Q: A cysteine near the start of a helix, the one peroxiredoxins use to reduce peroxides, marks this site on a thioredoxin-dependent peroxiredoxin from Dikarya.

The target sequence is MEFQVGDCIPDLVLLNEDEQEVFLRKIIQDKGLIIFAYPKANTPGCTKQGCGFRDNYPKLMEANYEVLGVSYDSCRAQKNFKTKQNFPFHLLSDREGTLIQALGARKPDGKLFRSHWVFERGTGKCLKKCIGVKPLESVEDVISLVTK

The starting design, a 93-residue minibinder, is GESLVERLKRTLERIRRRMKRAPGKRKSLKERIARAVAKKLSPELAEDVMNAIESLEDSVDDPNSADVIADDHGEMDPADLEPIIEALAEVVN

Structure prediction before any mutation:
Amino acid sequence: MEFQVGDCIPDLVLLNEDEQEVFLRKIIQDKGLIIFAYPKANTPGCTKQGCGFRDNYPKLMEANYEVLGVSYDSCRAQKNFKTKQNFPFHLLSDREGTLIQALGARKPDGKLFRSHWVFERGTGKCLKKCIGVKPLESVEDVISLVTK
Amino acid sequence: GESLVERLKRTLERIRRRMKRAPGKRKSLKERIARAVAKKLSPELAEDVMNAIESLEDSVDDPNSADVIADDHGEMDPADLEPIIEALAEVVN
């Protein structure tokens, strides 16, 4: 079954860049959640996407949304990326691709599509799913949705 | 002809293979790359390249990593991408 708009956020736990467990369904109890996926930490396109969410983070927090990045990168690589770019949000290490696959961003060859999803506070329902997006278009699409 | 992104893929794959085959020489290789990119590139582009090299090293055992990193550079201005390829090729050729 392909993950679709209207489906609930997967009940998954992943490690962030500090090797701390992040329970996805606990976050949506208090805030909406934006998840963005990028192919590889510390590359120019992924940096553009992440910095776009960073630069707009005050607007997203004002709309009561949290942001999480995700990729196949190790916790250490995610930590380096977050620190270098001063990301105010956490980055998830999905080494096995469990979340990436569950959200429909895994390519047939095992790589991932740059993507984003927006989840509703409380219900955890997916309000937006965009697979295979360009970095700045990803940011603009999310901002347009959550700051209506 | 071969596109700039395809040339970058080949060059990054050569770097990945060297890192994989000779783990004890990775620091020396990265230092040579750092000197080459500092000589040819703006400080900002040189930093972007060294971040990509660290990302490549983090996934040295994944044969797809060079492709993924090169593809991410594919939207870069050719005027910026060409000297990146030249600097890296100077180290591994």
């Amino acid at each position: 079954m392909e993950f679709q708009v209207g489906d609930c956020i997967p009940d998954l736990v992943l490690l962030n860049e500090d090797e701390q467990e992040v329970f996805l369904r606990k976050i949506i109890q208090d805030k909406g959640l934006i998840i963005f996926a990028y192919p590889k930490a510390n590359t120019p396109g992924c940096t553009k996407q992440g910095c776009g969410f960073r630069d707009n983070y005050p607007k997203l927090m004002e709309a009561n949304y949290e942001v999480l990045g995700v990729s196949y990168d190790s916790c250490r690589a995610q930590k380096n990326f977050k620190t270098k770019q001063n990301f105010p949000f956490h980055l998830l290490s999905d080494r096995e691709g469990t979340l990436i696959q569950a959200l429909g961003a895994r390519k047939p060859d095992g790589k991932l599509f740059r993507s984003h999803w927006v989840f509703e506070r409380g219900t955890g329902k997916c309000l937006k799913k965009c697979i295979g997006v360009k970095p700045l278009e990803s940011v603009e699409d999310v901002i347009s949705l959550v700051t209506k | 002809g071969e596109s700039l992104v395809e040339r970058l893929k080949r060059t990054l794959e050569r770097i990945r293979r060297r890192m994989k085959r000779a783990p004890g020489k990775r620091k020396s290789l990265k230092e040579r790359i750092a000197r080459a990119v500092a000589k040819k590139l703006s400080p900002e582009l040189a930093e972007d390249v060294m971040n990509a090299i660290e990302s490549l090293e983090d996934s040295v055992d994944d044969p797809n990593s060079a492709d993924v990193i090169a593809d991410d550079h594919g939207e870069m201005d050719p005027a910026d991408l060409e000297p990146i390829i030249e600097a890296l090729a100077e180290v591994v050729n």

How do the two meet?

A: All structures here are computed, and each change in binding reflects a model's assessment of the interface, not a measurement. The binder's third and fourth helices lie against the target's Pro39 to Thr43 loop and the following Pro44, Gly45 and Cys46. The target's Lys40, Lys84, Lys111 and Arg114 supply positive charge. Each candidate is made from, and compared with, the best design so far, called the template.

Q: What does Asp72Ser do to the binder?

A: Asp72, on the fourth helix, lies against the target's Thr43, Pro44 and Gly45. It hydrogen-bonds to Thr43 and the backbone of Gly45 and Cys46, and forms a salt bridge with Arg114. Predicted binding is much weaker with serine, and the binder has no reliable placement. A carboxylate suits the exposed backbone NH groups at a helix's start, and serine probably lacks both the reach and the charge.

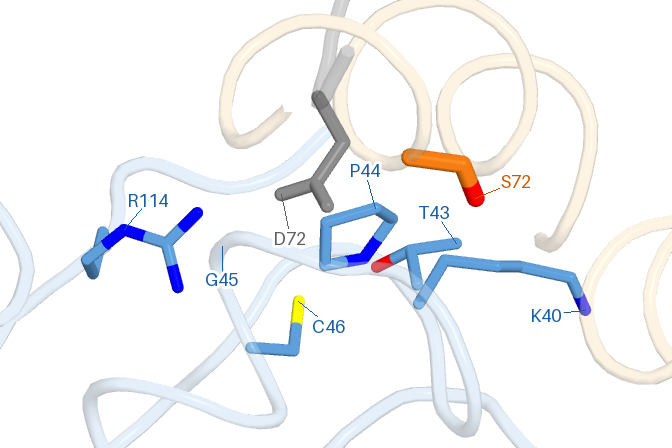
Asp72Ser is laid onto the earlier pose near the target's Thr43, Cys46 and Arg114, with the old side chain gray, the new one orange and target residues blue. Only one of the repeated predictions is pictured each time, with dashes for its possible hydrogen bonds; the discussion ignores those that don't recur across predictions.

Q: And Asp48Ser, on the third helix?

A: Asp48 only grazes the target's Asn42. Predicted binding is weaker, and the pose becomes uncertain. So faint a contact does not explain the loss, though negative charge may help near this lysine-rich surface.

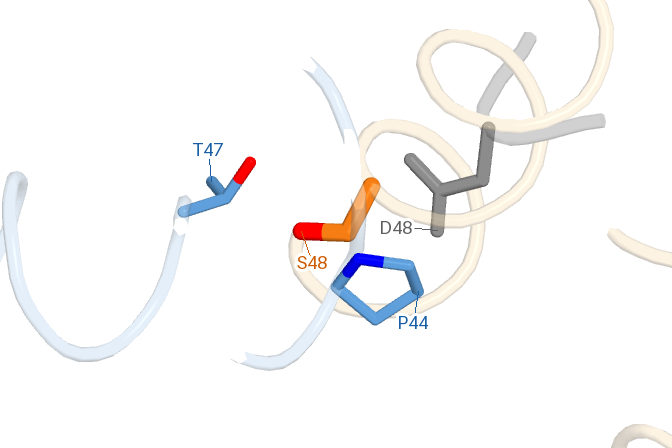
Asp48Ser is shown with the target's Pro44 and Thr47.

Q: What about Glu47Leu/Ser55Thr/Asp72Ser?

A: Glu47 forms a salt bridge with the target's Lys84, Ser55 rests on its Lys40 and hydrogen-bonds to the Ala41 backbone, and Asp72 sits by Thr43 and Arg114. The candidate has far weaker predicted binding and no dependable pose. Asp72Ser alone could account for that, so the others cannot be judged.

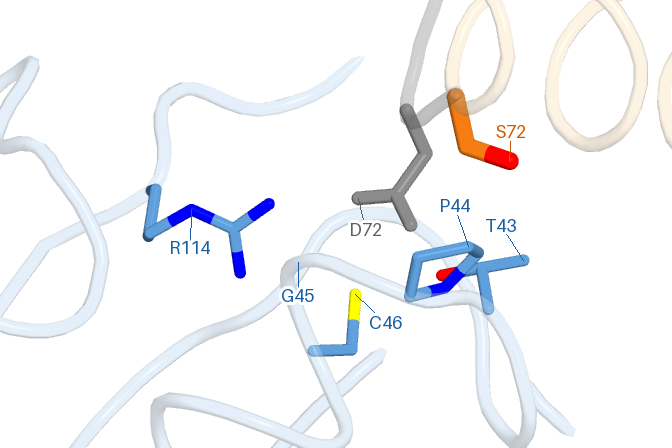
Asp72Ser appears beside the target's Thr43 to Cys46 stretch and Arg114.

Q: How does Ala52Gly/Asp58Lys fare?

A: On the third helix, Ala52 brushes the target's Asn42. Asp58 touches its Ala77 and hydrogen-bonds to Ser74, but lies near the like-charged Asp73. Predicted binding turns much weaker, with the placement unresolved. Lysine might have relieved that repulsion, but it may be repelled by target lysines, and glycine may loosen the helix.

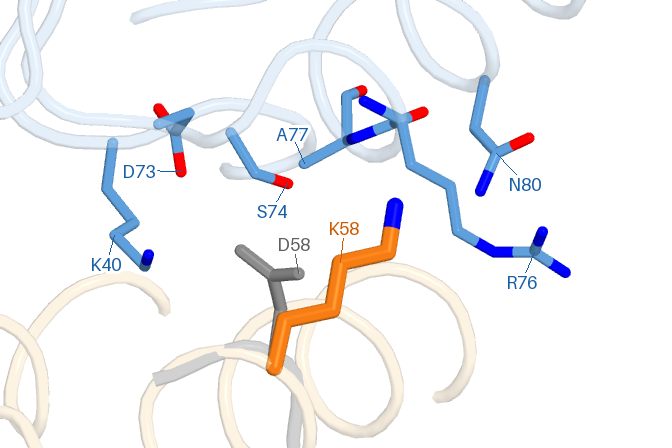
Asp58Lys is laid onto the earlier pose near the target's Asp73, Ser74 and Ala77.

Q: What does Ser55Thr do alone?

A: Ser55 sits against the target's Lys40 and bonds to the Ala41 backbone. Threonine makes predicted binding much weaker and leaves the pose in doubt. The hydroxyl remains, so the likely trouble is the added methyl group, which could crowd the target's loop and is less comfortable in a helix.

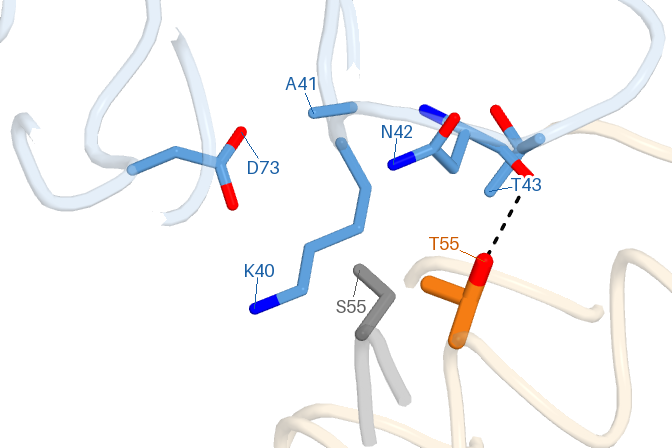
Ser55Thr is shown beside the target's Lys40, Ala41 and Asn42.

Q: And Ala52Tyr/Asp58Leu/Ile69Glu?

A: Ala52 lies near the target's Asn42, Asp58 meets Ser74 and Ala77, and Ile69, on the fourth helix, rests against Lys40 and Thr43. Much weaker binding is predicted, without a settled pose. Added bulk at 52, a lost hydrogen bond at 58 or charge in a packed spot at 69 could each contribute.

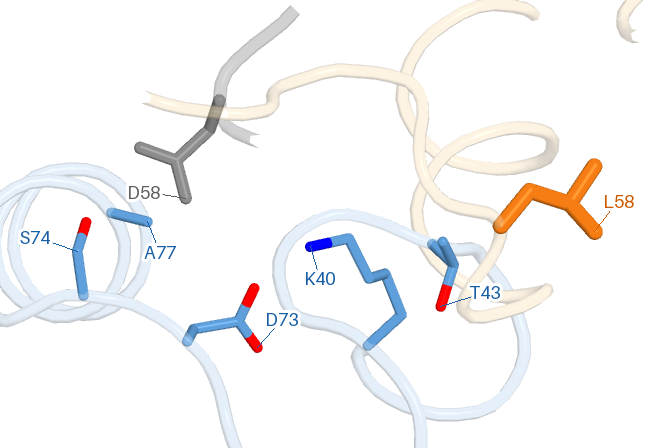
Asp58Leu is laid onto the earlier pose near the target's Asp73, Ser74 and Ala77.

Q: What happens with Ala52Ser/Glu54Asp?

A: Ala52 just reaches the target's Asn42, and Glu54 has no consistent partner. Predicted binding is much stronger, and this becomes the template. Asp54 forms a salt bridge with the target's Lys84, while Ser52 lightly contacts Asn42, Thr43 and Pro44.

Elsewhere, the binder's Asp48 meets Pro44, and its Asp71 pairs with Lys111 as its Asn64 leaves that lysine. Its Asp58 gives up Ser74 and the repulsive Asp73 for a hydrogen bond to Asn80. The pair seems to reseat the binder, perhaps through the new salt bridge, though neither substitution is tested alone.

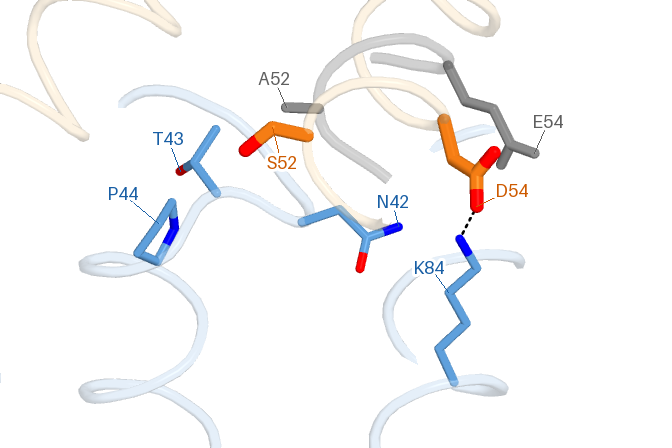
Ala52Ser/Glu54Asp is shown with the target's Asn42, Thr43, Pro44 and Lys84.

Q: What about His73Phe, on the fourth helix?

A: His73 lies against the target's Pro44. Phenylalanine gives stronger predicted binding and is carried forward. It keeps that contact, and the binder's Asn51 now also presses on Lys84. Proline rings pack well against aromatic faces, and the less polar ring probably suits this one better.

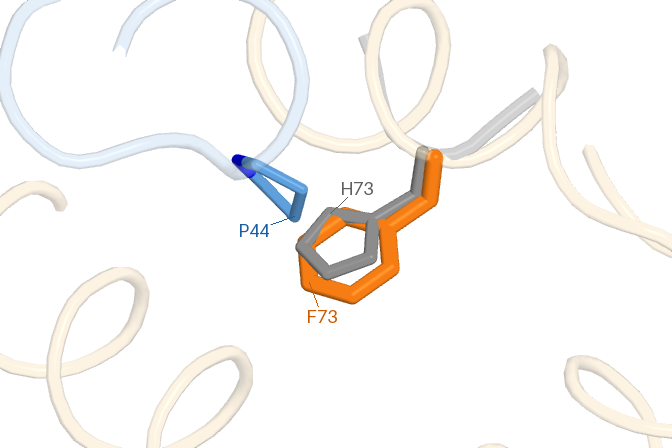
His73Phe is shown next to the target's Pro44.

Q: And Ala36Glu?

A: Ala36, on the second helix, makes no lasting contact with the target. Predicted binding is essentially unchanged, so the template keeps alanine. The glutamate finds no partner either, presumably being too far from the interface.

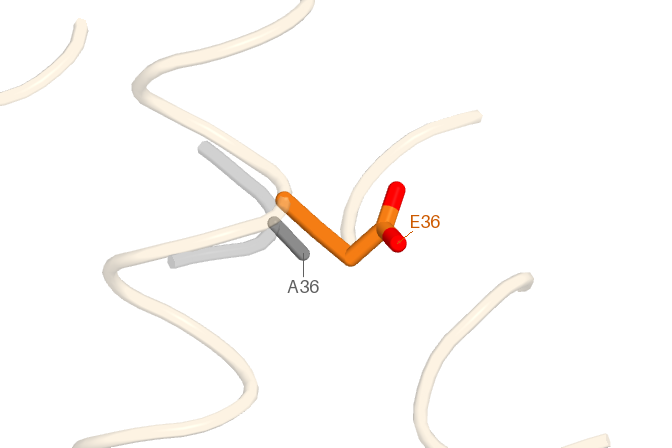
Ala36Glu is shown with no target residue close enough to draw.

Q: How about Asp48Ile/Ser55Tyr/Val68Asp?

A: Asp48 now touches the target's Pro44, Ser55 bonds to the Ala41 backbone, and Val68, on the fourth helix, nestles among Pro39, Lys40 and Lys111. Predicted binding comes out far weaker, with no trustworthy pose. Tyrosine plausibly overfills a spot where even threonine fares poorly, but the lost charge at 48 and lost nonpolar contact at 68 may share the blame.

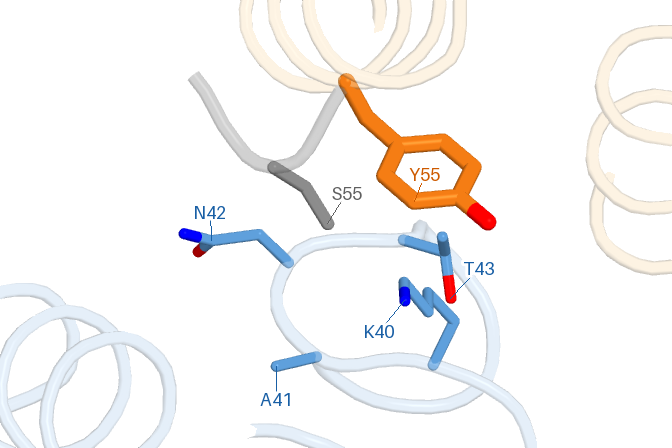
Ser55Tyr appears beside the target's Lys40 to Thr43 loop.

Q: What does Lys40Glu/Ser52Ala/Met76Gln do?

A: The binder's own Lys40, on its second helix, has no steady partner. Ser52 makes a backbone-to-backbone hydrogen bond with the target's Asn42, and Met76, on the fourth helix, touches Pro44. Predicted binding is stronger, making this the template.

Gln76 reaches the target's Gly45 and Pro135 as well as Pro44. Ala52 keeps the backbone bond, so the serine hydroxyl looks dispensable. Glu40 stays clear of the target, and the binder's Asn51 loses its packing against Lys84. Glutamine's wider contact is a plausible cause, but a more negative binder may also help.

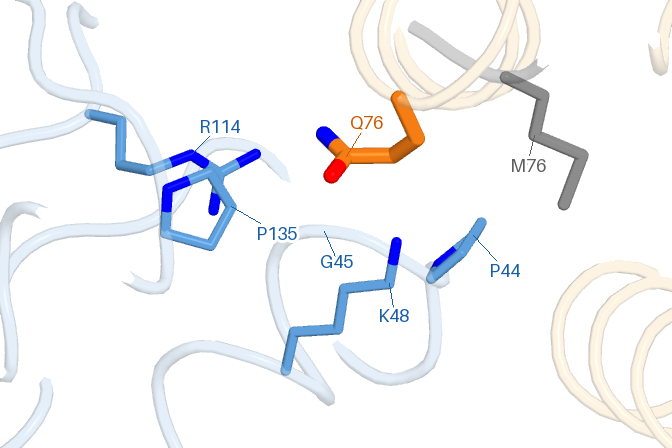
Met76Gln is shown with the target's Pro44, Gly45 and Pro135.

Q: And Val68Glu/Asp72Trp?

A: Val68 sits among the target's Pro39, Lys40 and Lys111, while Asp72 engages Thr43, the Gly45 backbone and Arg114. The prediction is much weaker binding and an uncertain placement. Tryptophan, like serine, cannot supply the carboxylate, and its bulk probably adds crowding. Glutamate may also be a poor substitute for valine's compact nonpolar surface.

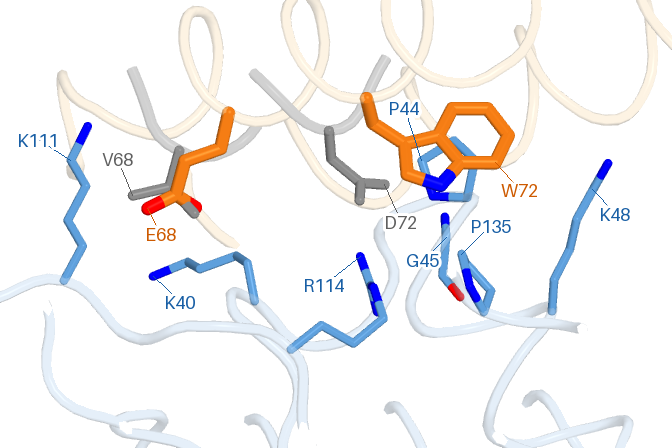
Val68Glu/Asp72Trp is shown near the target's Lys40, Gly45, Lys111 and Arg114.

Q: What about Ser59Gly/Val68Phe/Glu75Leu?

A: Ser59, in the loop after the third helix, hydrogen-bonds to the target's Lys40. Val68 contacts Pro39, Lys40 and Lys111, and Glu75, on the fourth helix, pairs with Arg114. Predicted binding is far weaker. Gly59 only skims Lys40, Leu75 has no regular contact, and Phe68 keeps both lysines but trades Pro39 for the target's Tyr72. The lost polar bonds may matter as much as the larger ring.

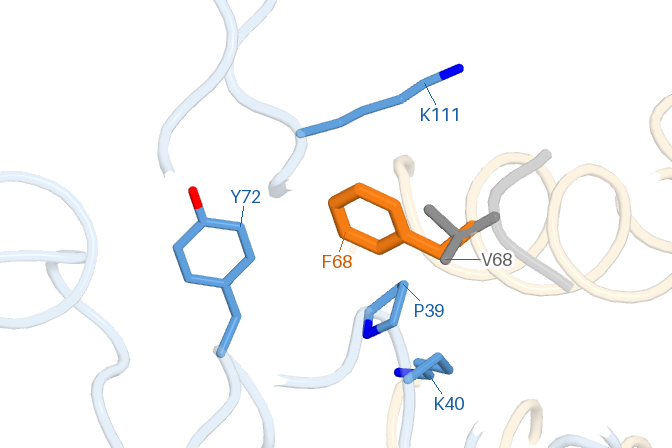
Val68Phe is shown among the target's Pro39, Lys40, Tyr72 and Lys111.

Q: How does Asn51Tyr/Ser55Gln compare?

A: Asn51 hydrogen-bonds to the target's Lys84, and Ser55 to the Ala41 backbone. Binding is predicted to be much weaker, and no clear pose emerges. Both replacements are larger and may hold the third helix off the target. That fits the other results at 55, though the two are not separated here.

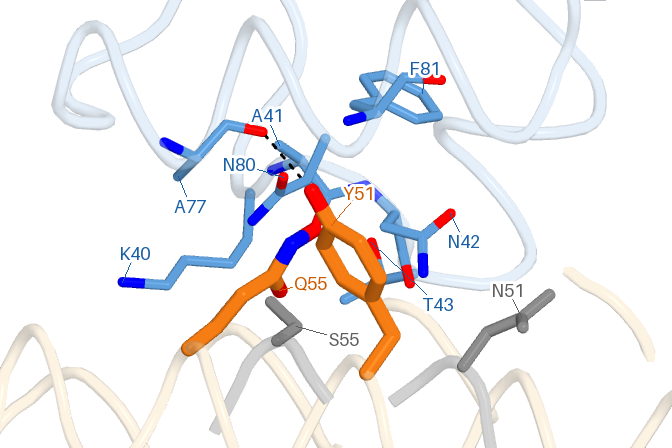
Asn51Tyr/Ser55Gln is shown near the target's Ala41, Asn42, Asn80 and Phe81.

Q: And Asp58Ser/Phe73Leu/Gln76Met?

A: Asp58 touches the target's Ala77 and bonds to Asn80, Phe73 lies on Pro44, and Gln76 spans Pro44, Gly45 and Pro135. This candidate's predicted binding is much weaker. Ser58 loses hold of the target, while Leu73 and Met76 touch only Pro44. The binder's Asp67 loses a salt bridge with Lys111, although its Asn51 gains a backbone hydrogen bond to Asn42. Thinner contact along both helices probably explains the loss.

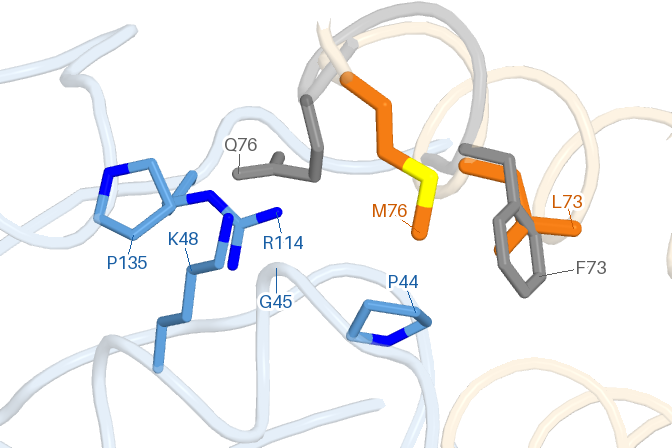
Phe73Leu/Gln76Met is shown with the target's Pro44, Gly45 and Pro135.

Q: What comes of Ile69Glu/Asp71Met?

A: Ile69 rests against the target's Lys40 and Thr43, and Asp71 forms a salt bridge with Lys111. Far weaker binding is predicted, with the pose undetermined. The pair puts charge where nonpolar packing was and removes it where it had a partner, and either could be costly.

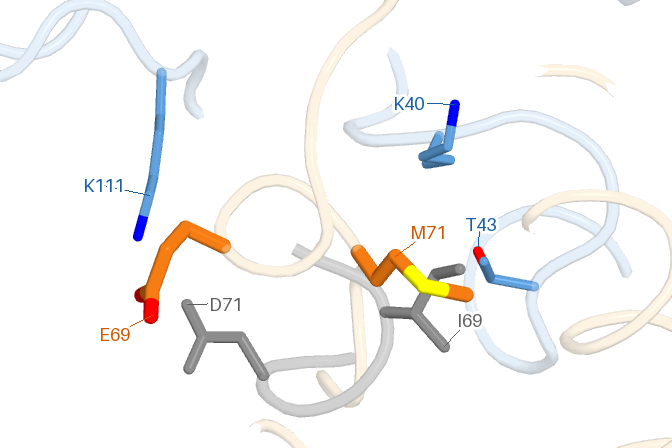
Ile69Glu/Asp71Met is laid onto the earlier pose near the target's Lys40, Thr43 and Lys111.

Q: And Gln76Tyr?

A: Gln76 contacts the target's Pro44, Gly45 and Pro135. With tyrosine, predicted binding is much weaker. The ring touches only Pro44, and the binder's Ala52 loses its backbone bond to Asn42. A rigid ring seems unable to lie where glutamine does, and may shift the binder. Methionine also reaches only Pro44, so length alone appears insufficient.

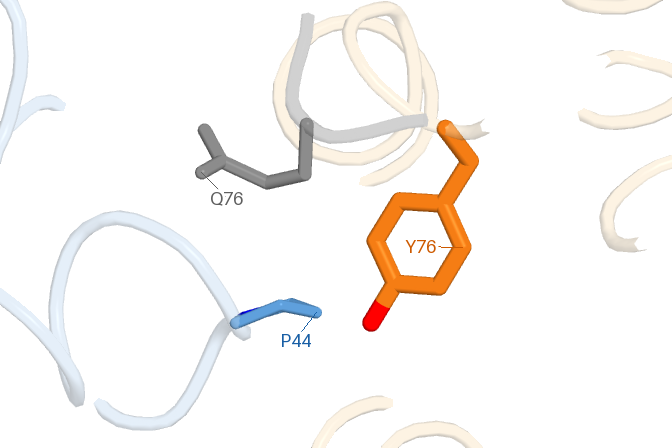
Gln76Tyr is shown by the target's Pro44, with the old binder laid onto the new pose.

Q: Which design is best overall?

A: The template produced by Lys40Glu/Ser52Ala/Met76Gln. Relative to the start it carries Lys40Glu/Glu54Asp/His73Phe/Met76Gln, with position 52 back at alanine. Its predicted binding is much stronger than the starting design's, and its interface is modelled with confidence.

Its sequence is GESLVERLKRTLERIRRRMKRAPGKRKSLKERIARAVAKELSPELAEDVMNAIDSLEDSVDDPNSADVIADDFGEQDPADLEPIIEALAEVVN

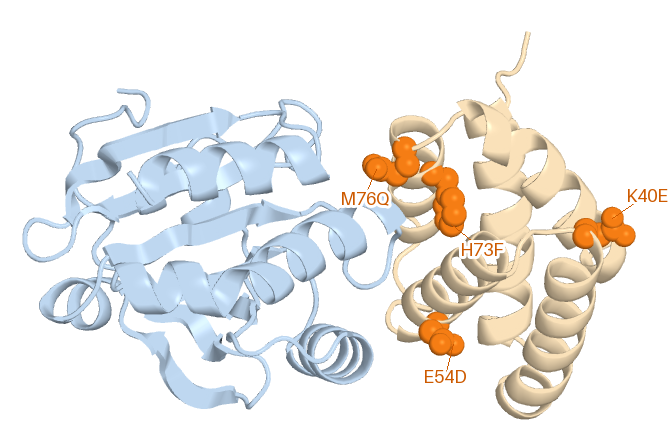
The whole final complex shows the target in pale blue and the binder in pale orange, with side chains that differ from the start as orange spheres.

Q: What does this target want from a binder?

A: The predictions favor carboxylates placed to meet its positive charges: binder Asp72 at Thr43, the Gly45 backbone and Arg114, Glu75 at Arg114, Asp54 at Lys84, and Asp67 and Asp71 at Lys111. Around the target's Pro44, they favor aromatic Phe73, flexible Gln76 and acidic Asp48.

Along the target's Pro39 to Thr43 loop, they favor small binder residues at 52, 55 and 59, with nonpolar Val68 and Ile69. The binder's Asn51 and Asp58 add hydrogen bonds to Lys84 and Asn80.

Single substitutions support positions 48, 55, 72, 73 and 76 most directly, while the rest depend on contacts and combined changes. The predictions argue against removing the carboxylate at 72 or 48, enlarging Ser55 or putting tyrosine at 76, and, less certainly, against charge at 68 or 69.